# Side-chain replacements in an antibody Fv against an ANR family regulator

## The starting design

The starting design was an antibody Fv, made of a VH and a VL domain, set against an ANR family transcriptional regulator from Pasteurellaceae, or possibly one domain of it.

Target sequence: MDEKEQKHKEVAEKAAETERNGDYEKAARYWTKASLLTAKSAEFNWCNARSQFCQRMATRPFTGASK

Starting Fv: VH: EVQLVESGGGLVQPGGSLRLSCATSGYTFDDYVIHWMRQAPGKGLEWVAGIIAYSGRTSHNQRFMDRFTISVDKSTSTAYMQMNSLRAEDTAVYYCARGELLEEDGPVGILAVWGQGTLVTVSS VL: DIQMTQSPSSLSASVGDRVTITCRASQDILSFLNWYQQKPGKAPKLLIYYAKSLQSGVPSRFSGSGSGTDYTLTISSLQPEDFATYYCQQNLNNKSTFGQGTKVEIK

This is the structural model for those sequences.
Amino acid sequence: MDEKEQKHKEVAEKAAETERNGDYEKAARYWTKASLLTAKSAEFNWCNARSQFCQRMATRPFTGASK
Amino acid sequence: EVQLVESGGGLVQPGGSLRLSCATSGYTFDDYVIHWMRQAPGKGLEWVAGIIAYSGRTSHNQRFMDRFTISVDKSTSTAYMQMNSLRAEDTAVYYCARGELLEEDGPVGILAVWGQGTLVTVSS
Amino acid sequence: DIQMTQSPSSLSASVGDRVTITCRASQDILSFLNWYQQKPGKAPKLLIYYAKSLQSGVPSRFSGSGSGTDYTLTISSLQPEDFATYYCQQNLNNKSTFGQGTKVEIK
Repeated sequence: MDEKEQKHKEVAEKAAETERNGDYEKAARYWTKASLLTAKSAEFNWCNARSQFCQRMATRPFTGASK
Repeated sequence: EVQLVESGGGLVQPGGSLRLSCATSGYTFDDYVIHWMRQAPGKGLEWVAGIIAYSGRTSHNQRFMDRFTISVDKSTSTAYMQMNSLRAEDTAVYYCARGELLEEDGPVGILAVWGQGTLVTVSS
Repeated sequence: DIQMTQSPSSLSASVGDRVTITCRASQDILSFLNWYQQKPGKAPKLLIYYAKSLQSGVPSRFSGSGSGTDYTLTISSLQPEDFATYYCQQNLNNKSTFGQGTKVEIK
């Protein structure tokens, strides 16, 4: 597996974990970074969509899911 | 030592074309993003475009996206910017800079390493 | 696109003065805000990243603050080598926008 694609997987998993814990600002950073580490269009689009979602959540006064 | 060196600037007539090069050394080219900025004489900095060396994926300032394209050659660790249909307003110093990619907690698009710039003059 | 409005456009100050420069984003940029210093004839130099983090090798008299849409660069005691032009840059979504710059001149 290519080193960048392996790193993509690791960073995406970190982004998902960070999102589940409710740290949306940090999760947005991780999702954006994950999107930049893949050459696969589907993964790129998914990570960007998650980053956009996390950016919106980080700017809202929302106390949602438990971590 | 990490280095970025721009070249390919010069005098060109309106409507002409130039290709700028950003030769890089001292680091693993595929692990970073390359961004292009420009600065007209006496004016501020303007972001032009960026390219992820690994995937070749680009992002562009909409002001330029129909006339300027960027690319990389991994085998020579060089980024390029092709500038077409040049106008007098494109007269500027053009910089390349390296952006972070791989550090998990590191910010993306922070421009810690810059080249020295190359001057493009568009004049009749 | 995210607009960055920097103020003031220029200021005059003396060595030892406290200087503040502000940057306002047209939307919340979540502290994806960097500060650069540029001297005539040279490439910009990174000072501050993530709004508040000091780049290695940058003197501690430089500091950043702010969040959301409003950010500030502060030089606590201006030194002769600090007369330069300063730029903020947002980098939220792998795109960038620079402020128009603030020229800090000797009084």

Nothing was measured in a laboratory: every structure was computed, and every effect was judged from the predicted interface. Residues are numbered sequentially along each chain, without an antibody numbering scheme.

VH covered the end of a target helix and the loop after it, from Lys33 to Ala39, and reached the target's N-terminus, where VH Asp31 formed a salt bridge with Lys4. CDR-H3 hydrogen-bonded through its backbone to target Lys33. VL lay mainly against the helical residues Glu25, Arg29, Gln52, Gln55 and Thr59 of the target.

Each candidate was built on the best design so far, called the template, and compared with it.

## VH Ile52 to valine

The first candidate had valine in place of VH Ile52, a CDR-H2 residue resting against target Leu36. With this replacement, predicted binding got better, and the candidate became the template.

Valine still met Leu36, and VH Glu104 gained a backbone hydrogen bond to target Lys33. Valine is branched like isoleucine but one carbon smaller, so it may have let the neighbouring loops settle closer.

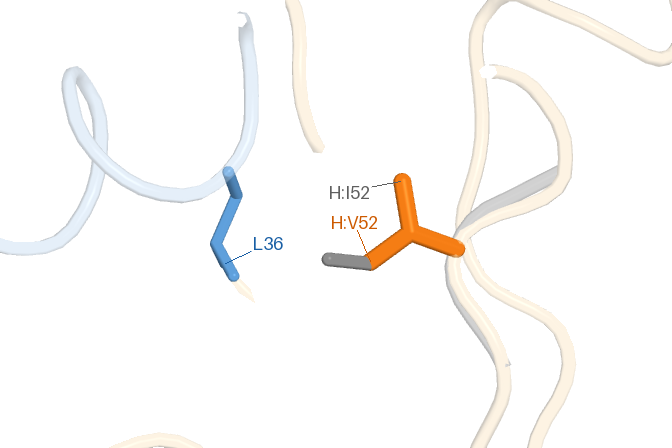
Valine (new side chain, orange) in place of VH Ile52 (old side chain, gray), beside Leu36 of the target (blue). Only one of the repeated predictions is pictured each time, with dashes for its possible hydrogen bonds; the description keeps to bonds found in a majority of the models.

## VH Gly106 to serine

Serine was put in place of VH Gly106, whose backbone in CDR-H3 hydrogen-bonded to target Lys33. The mutant was expected to bind more avidly than the template, and the serine was carried forward.

The backbone bond survived, and VH Pro107 came to lie against target Arg29. However, VH Glu104 lost its bond to Lys33, and VH Asp105 lost its links to target Lys14 and Tyr30. This mixed exchange does not explain the gain, though serine, being less flexible than glycine, may have steadied the loop.

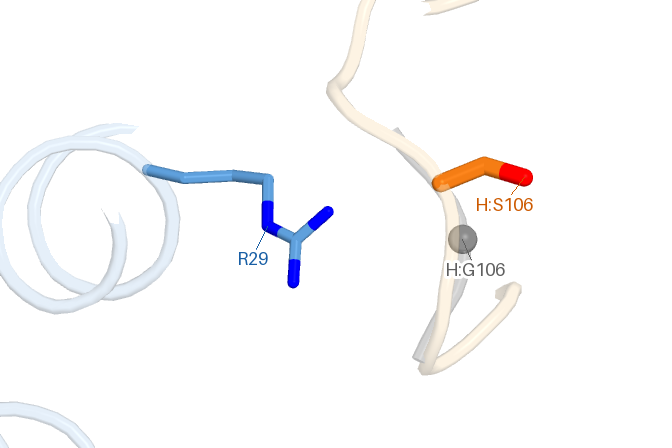
Serine in place of VH Gly106, with target Arg29.

## VH Tyr54 to histidine

This candidate had histidine in place of VH Tyr54. The CDR-H2 tyrosine hydrogen-bonded to target Asp2 and Glu5 and also lay against Lys4, Leu37, Thr38 and Ala39. Modelling suggested that the binder lost affinity, so the template stood.

Histidine touched only Lys4 and Leu37, hydrogen-bonding to the latter's backbone. Its smaller, more polar ring probably covered this patch less well.

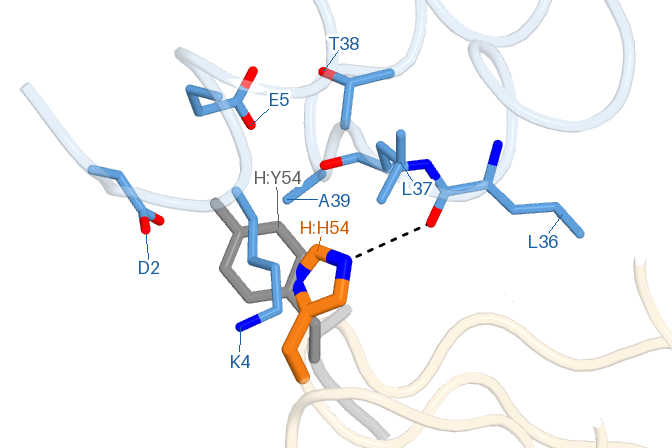
Histidine in place of VH Tyr54, with target Asp2, Lys4, Glu5 and Leu36 through Ala39.

## VH Asp30 to tyrosine and Leu102 to glycine; VL Ser31 to leucine and Leu92 to serine

VH received tyrosine in place of Asp30 and glycine in place of Leu102, while VL received leucine in place of Ser31 and serine in place of Leu92. VH Asp30 had grazed target Lys4; VH Leu102 had grazed Lys7, Lys33 and Leu37; and VL Ser31 had brushed Glu25. VL Leu92 sat firmly against target Gln55. Given these replacements, the model expected greatly diminished binding, and none was kept.

The Fv could no longer be placed reliably on the target. Removing two leucine side chains may have cost useful packing, but no single replacement can be blamed.

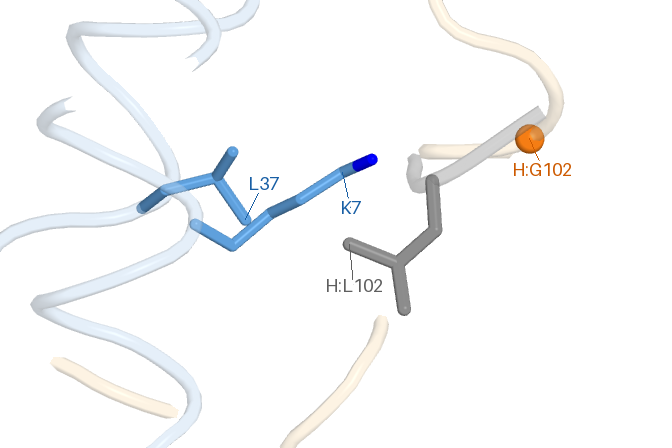
Glycine in place of VH Leu102, with target Lys7 and Leu37.

## VL Leu92 to phenylalanine

Here phenylalanine stood in place of VL Leu92, the CDR-L3 residue against target Gln55. Predicted affinity went down sharply, and leucine stayed.

The ring still reached Gln55, but neighbouring VL Asn93 lost its hydrogen bond to target Gln52. In VH, Asp31 came near the like-charged target Glu3, while Arg57 gained bonds to the backbone of target Thr38 and Ala39. The bulkier ring may have shifted the whole Fv, although these changes hardly account for so large a drop.

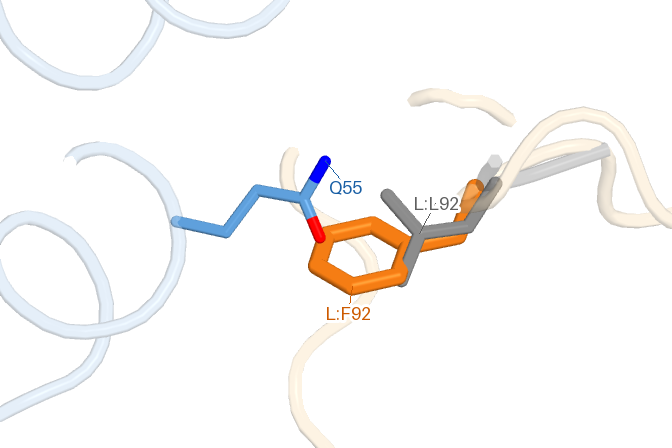
Phenylalanine in place of VL Leu92, with target Gln55.

## VH Asp30 to glutamate; VL Leu92 to glutamine, Asn93 to aspartate and Asn94 to glutamate

Glutamate in place of VH Asp30, at the fringe of target Lys4, came with three VL replacements: glutamine in place of Leu92, aspartate in place of Asn93 and glutamate in place of Asn94. These CDR-L3 residues had, respectively, leaned on target Gln55, hydrogen-bonded to Gln52 and Gln55, and touched Leu36. For this set, predicted binding got far worse, and the template was unchanged.

No dependable complex emerged. Burying new negative charges against neutral glutamines and a leucine would plausibly be costly, but the individual effects were not separated.

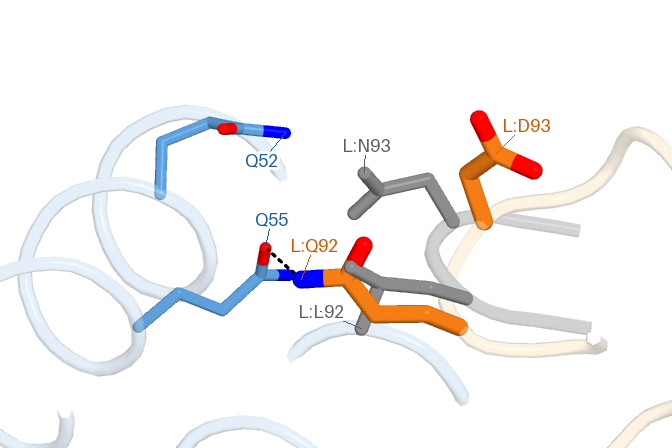
Glutamine in place of VL Leu92 and aspartate in place of VL Asn93, with target Gln52 and Gln55.

## VH Leu102 to glutamate

Glutamate was tried in place of VH Leu102, which only skimmed target Lys7, Lys33 and Leu37. The mutant was expected to bind about as well as the template and was not adopted.

Glutamate formed a salt bridge with target Lys4 and lay against Leu37. An exposed ion pair often earns little more than it costs in lost hydration, which may have been the case here.

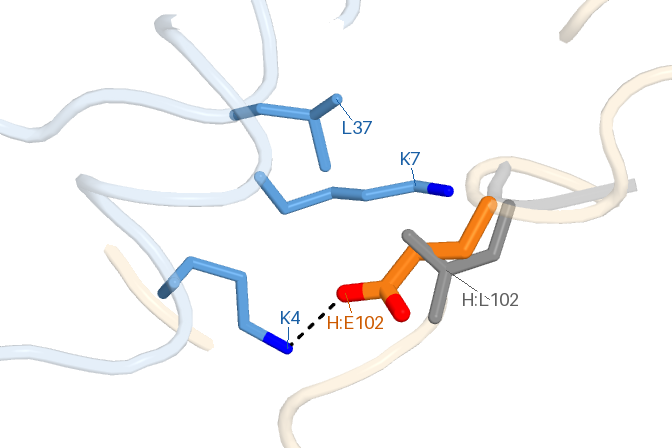
Glutamate in place of VH Leu102, with target Lys4, Lys7 and Leu37.

## VH Pro107 to glutamate

The next candidate carried glutamate in place of VH Pro107, which rested on target Arg29. Modelling suggested that the binder roughly retained its affinity, and proline remained.

Glutamate paired with Arg29, VH Glu100 gained a backbone bond to target Lys33, and VH Leu102 met target Lys4. Meanwhile VH Tyr54, VH Val108 and VL Leu92 lost their packing against target Leu37, Lys33 and Gln55, respectively, and VH Asp31 approached target Glu3. Gains and losses apparently cancelled.

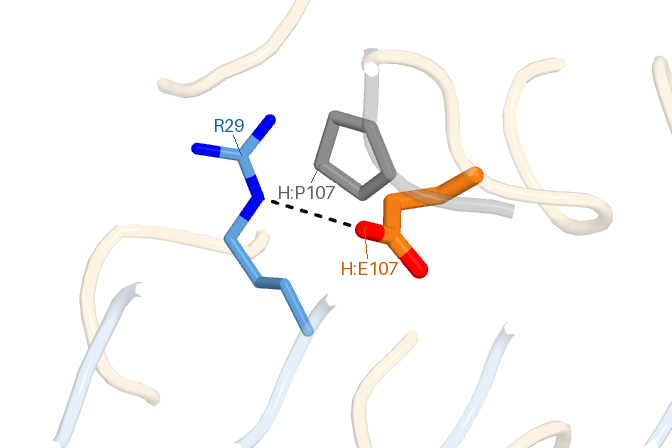
Glutamate in place of VH Pro107, with target Arg29.

## VH Glu104 to threonine

Threonine went in place of VH Glu104, the CDR-H3 salt-bridge partner of target Lys14. Given this replacement, the model expected essentially unaltered binding, and the template stood.

Threonine hydrogen-bonded to target Lys7 and touched Tyr30, while VH Asp105 recovered its bond to Tyr30. These contacts seem to have made up for the lost ion pair.

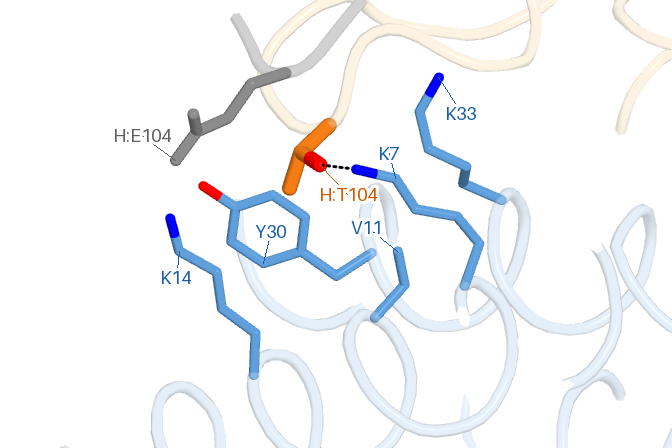
Threonine in place of VH Glu104, with target Lys7, Val11, Lys14, Tyr30 and Lys33.

## VH Tyr54 to phenylalanine and Ile110 to methionine; VL Tyr50 to isoleucine and Asn91 to aspartate

VH took phenylalanine in place of Tyr54 and methionine in place of Ile110; VL took isoleucine in place of Tyr50 and aspartate in place of Asn91. VH Tyr54 had bridged the target's N-terminus and the Leu37 loop, and VL Tyr50 had hydrogen-bonded to target Glu25 and lain along Arg29. The other two had no consistent target contact. Predicted affinity went up, and all four replacements entered the template.

Phenylalanine lay against Lys4, Leu37 and Thr38, without tyrosine's hydrogen bonds. VL Ile50 only brushed Arg29, and VH Met110 and VL Asp91 made no lasting contact. In VH, Glu100 gained a backbone bond to target Lys33 and Glu104 settled against Lys14, while Pro107 left Arg29 and Asp31 neared Glu3. No replacement can be credited alone, but the hydroxyl at VH 54 appeared dispensable in this combination.

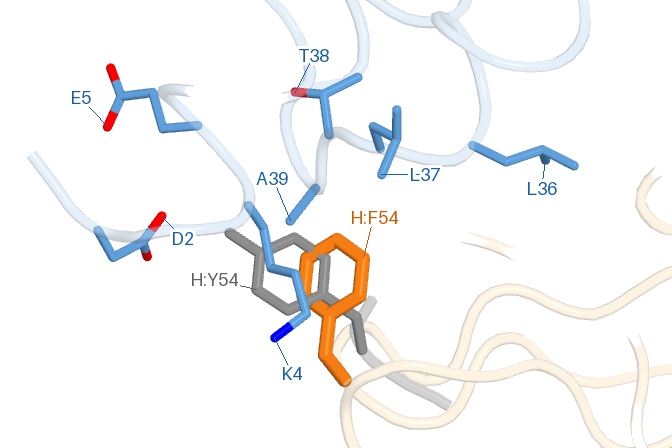
Phenylalanine in place of VH Tyr54, with target Asp2, Lys4, Glu5 and Leu36 through Ala39.

## VH Phe54 to lysine

Lysine was then put in place of VH Phe54, whose ring met target Lys4, Leu37 and Thr38. With lysine here, predicted binding got much worse, and phenylalanine was retained.

The model found no convincing placement for the Fv. Lysine probably gave up the ring's broad surface while bringing a positive charge close to Lys4. Together with the histidine result, this pointed to a preference for a large, uncharged ring.

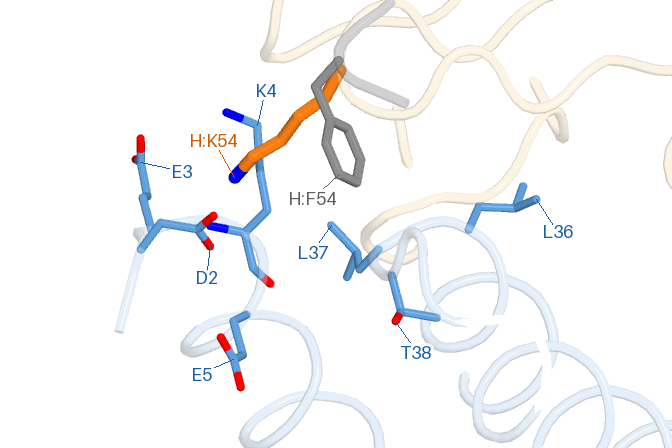
Lysine in place of VH Phe54, laid onto the template's pose, with target Asp2 through Glu5 and Leu36 through Thr38.

## VH Arg57 to isoleucine

This candidate had isoleucine in place of VH Arg57, a CDR-H2 residue lying against target Phe44. The mutant was expected to bind less avidly than the template and was set aside.

Isoleucine also touched Phe44, so contact alone seemed insufficient. Arginine's flat, charged end can interact favourably with an aromatic ring in a way that an aliphatic side chain cannot.

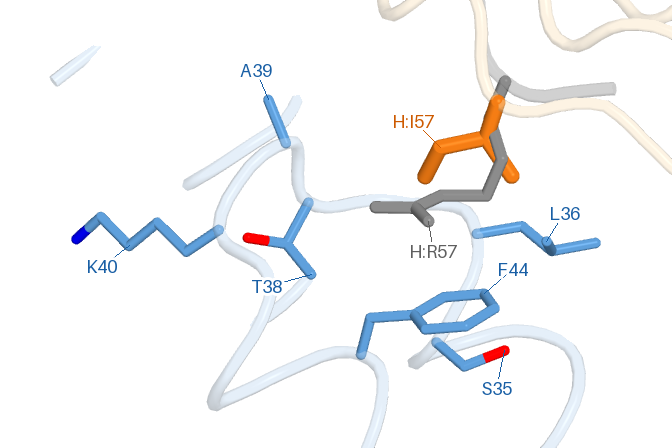
Isoleucine in place of VH Arg57, with target Ser35, Leu36, Thr38, Ala39, Lys40 and Phe44.

## VH Asp30 to leucine, Asp31 to tyrosine and Leu101 to phenylalanine; VL Leu30 to proline

VH carried leucine in place of Asp30, tyrosine in place of Asp31 and phenylalanine in place of Leu101, and VL carried proline in place of Leu30. Asp30 had grazed target Lys4, and Asp31 had paired with it, close to Glu3. Leu101 had touched target Leu36 and Leu37 and bonded through its backbone to Lys33. VL Leu30 had met target Glu25, Gln55 and Ala58. Modelling suggested that the binder lost affinity, and the set was dropped.

Proline kept the leucine's partners, but the new VH Leu30 had none. VH Tyr31 bonded to Glu3, and VH Phe101 held only Leu37. VH Glu100 lost its bond to Lys33, and VL Asn93 its bond to Gln52. Losing the Lys4 salt bridge and loosening the hold on Lys33 and Leu36 may have outweighed new contacts with target Lys26, Ala28 and Tyr30, though the causes were not isolated.

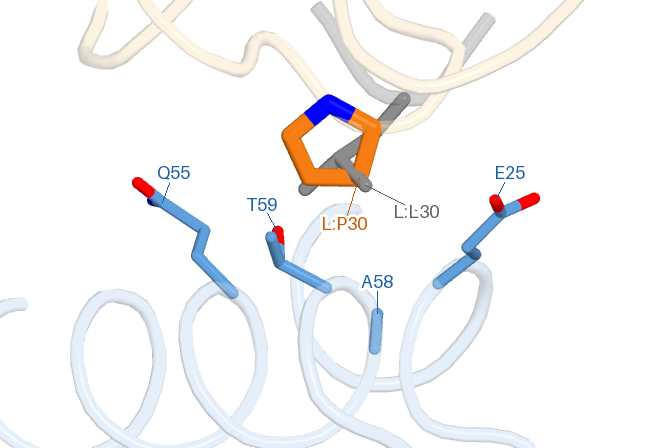
Proline in place of VL Leu30, with target Glu25, Gln55, Ala58 and Thr59.

## VH Arg57 to serine

Serine was tried in place of VH Arg57, the partner of target Phe44. Given this replacement, the model expected diminished binding, and arginine stayed.

The short serine scarcely reached Phe44. Taken with the isoleucine result, this suggested that both the reach and the chemistry of arginine mattered.

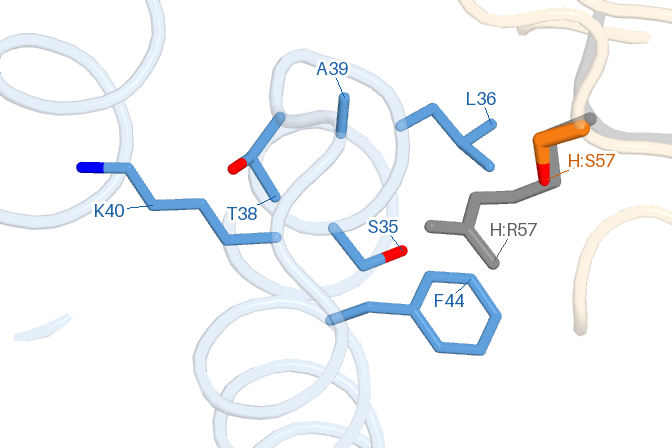
Serine in place of VH Arg57, with target Ser35, Leu36, Thr38, Ala39, Lys40 and Phe44.

## VL Asn93 to tyrosine

Tyrosine stood in place of VL Asn93, which hydrogen-bonded to target Gln52 and Gln55. Predicted affinity went down, and the template was kept.

The ring lay against target Ala28, Arg29 and Gln55 but made neither hydrogen bond. VH Glu100 lost its bond to target Lys33, and VH Glu104 slipped off Lys14 and Tyr30 toward the like-charged Glu10. VL Asp28 likewise met target Glu25. A small amide, able to donate and accept hydrogen bonds, probably suited the glutamines better.

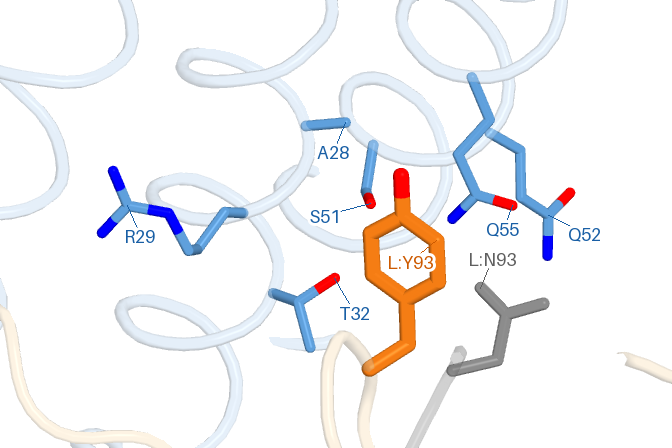
Tyrosine in place of VL Asn93, with target Ala28, Arg29, Thr32, Ser51, Gln52 and Gln55.

## The best design

The best design carried Val52, Phe54, Ser106 and Met110 in VH, with Ile50 and Asp91 in VL. Its interface was modelled with confidence, and its predicted binding was far better than that of the starting design.

Final Fv: VH: EVQLVESGGGLVQPGGSLRLSCATSGYTFDDYVIHWMRQAPGKGLEWVAGIVAFSGRTSHNQRFMDRFTISVDKSTSTAYMQMNSLRAEDTAVYYCARGELLEEDSPVGMLAVWGQGTLVTVSS VL: DIQMTQSPSSLSASVGDRVTITCRASQDILSFLNWYQQKPGKAPKLLIYIAKSLQSGVPSRFSGSGSGTDYTLTISSLQPEDFATYYCQQDLNNKSTFGQGTKVEIK

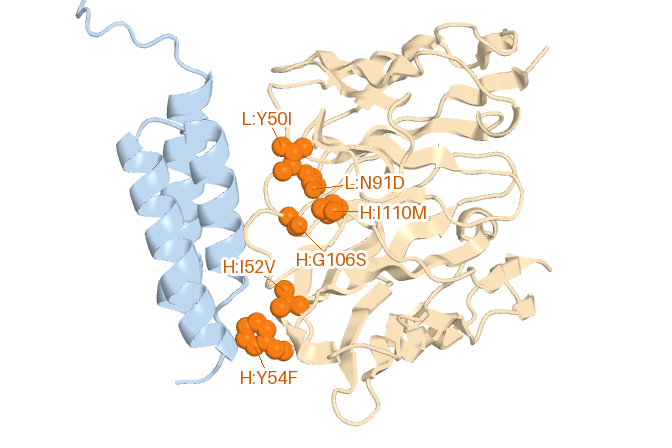
The final complex, with the target in pale blue, the Fv in pale orange and the side chains that differ from the start as orange spheres.

## What this target wants from a binder

The predictions favoured nonpolar cover for target Leu36 and Leu37, supplied by a compact valine at VH 52, a large uncharged ring at VH 54, and VH Leu101 and Val108. They favoured arginine at VH 57 against target Phe44, and serine over glycine at VH 106, within a CDR-H3 whose backbone held target Lys33. In VL, they favoured leucine at 92 and asparagine at 93, facing target Gln55 and Gln52.

Acidic VH residues 31 and 104 paired with target lysines in the best design, but adding salt bridges at VH 102 or 107, or removing one at VH 104, made little predicted difference. The predictions argued against histidine or lysine at VH 54, isoleucine or serine at VH 57, and aromatic bulk at VL 92 or 93. Less certainly, since it was tested only in combination, they also argued against a cluster of acidic residues in CDR-L3.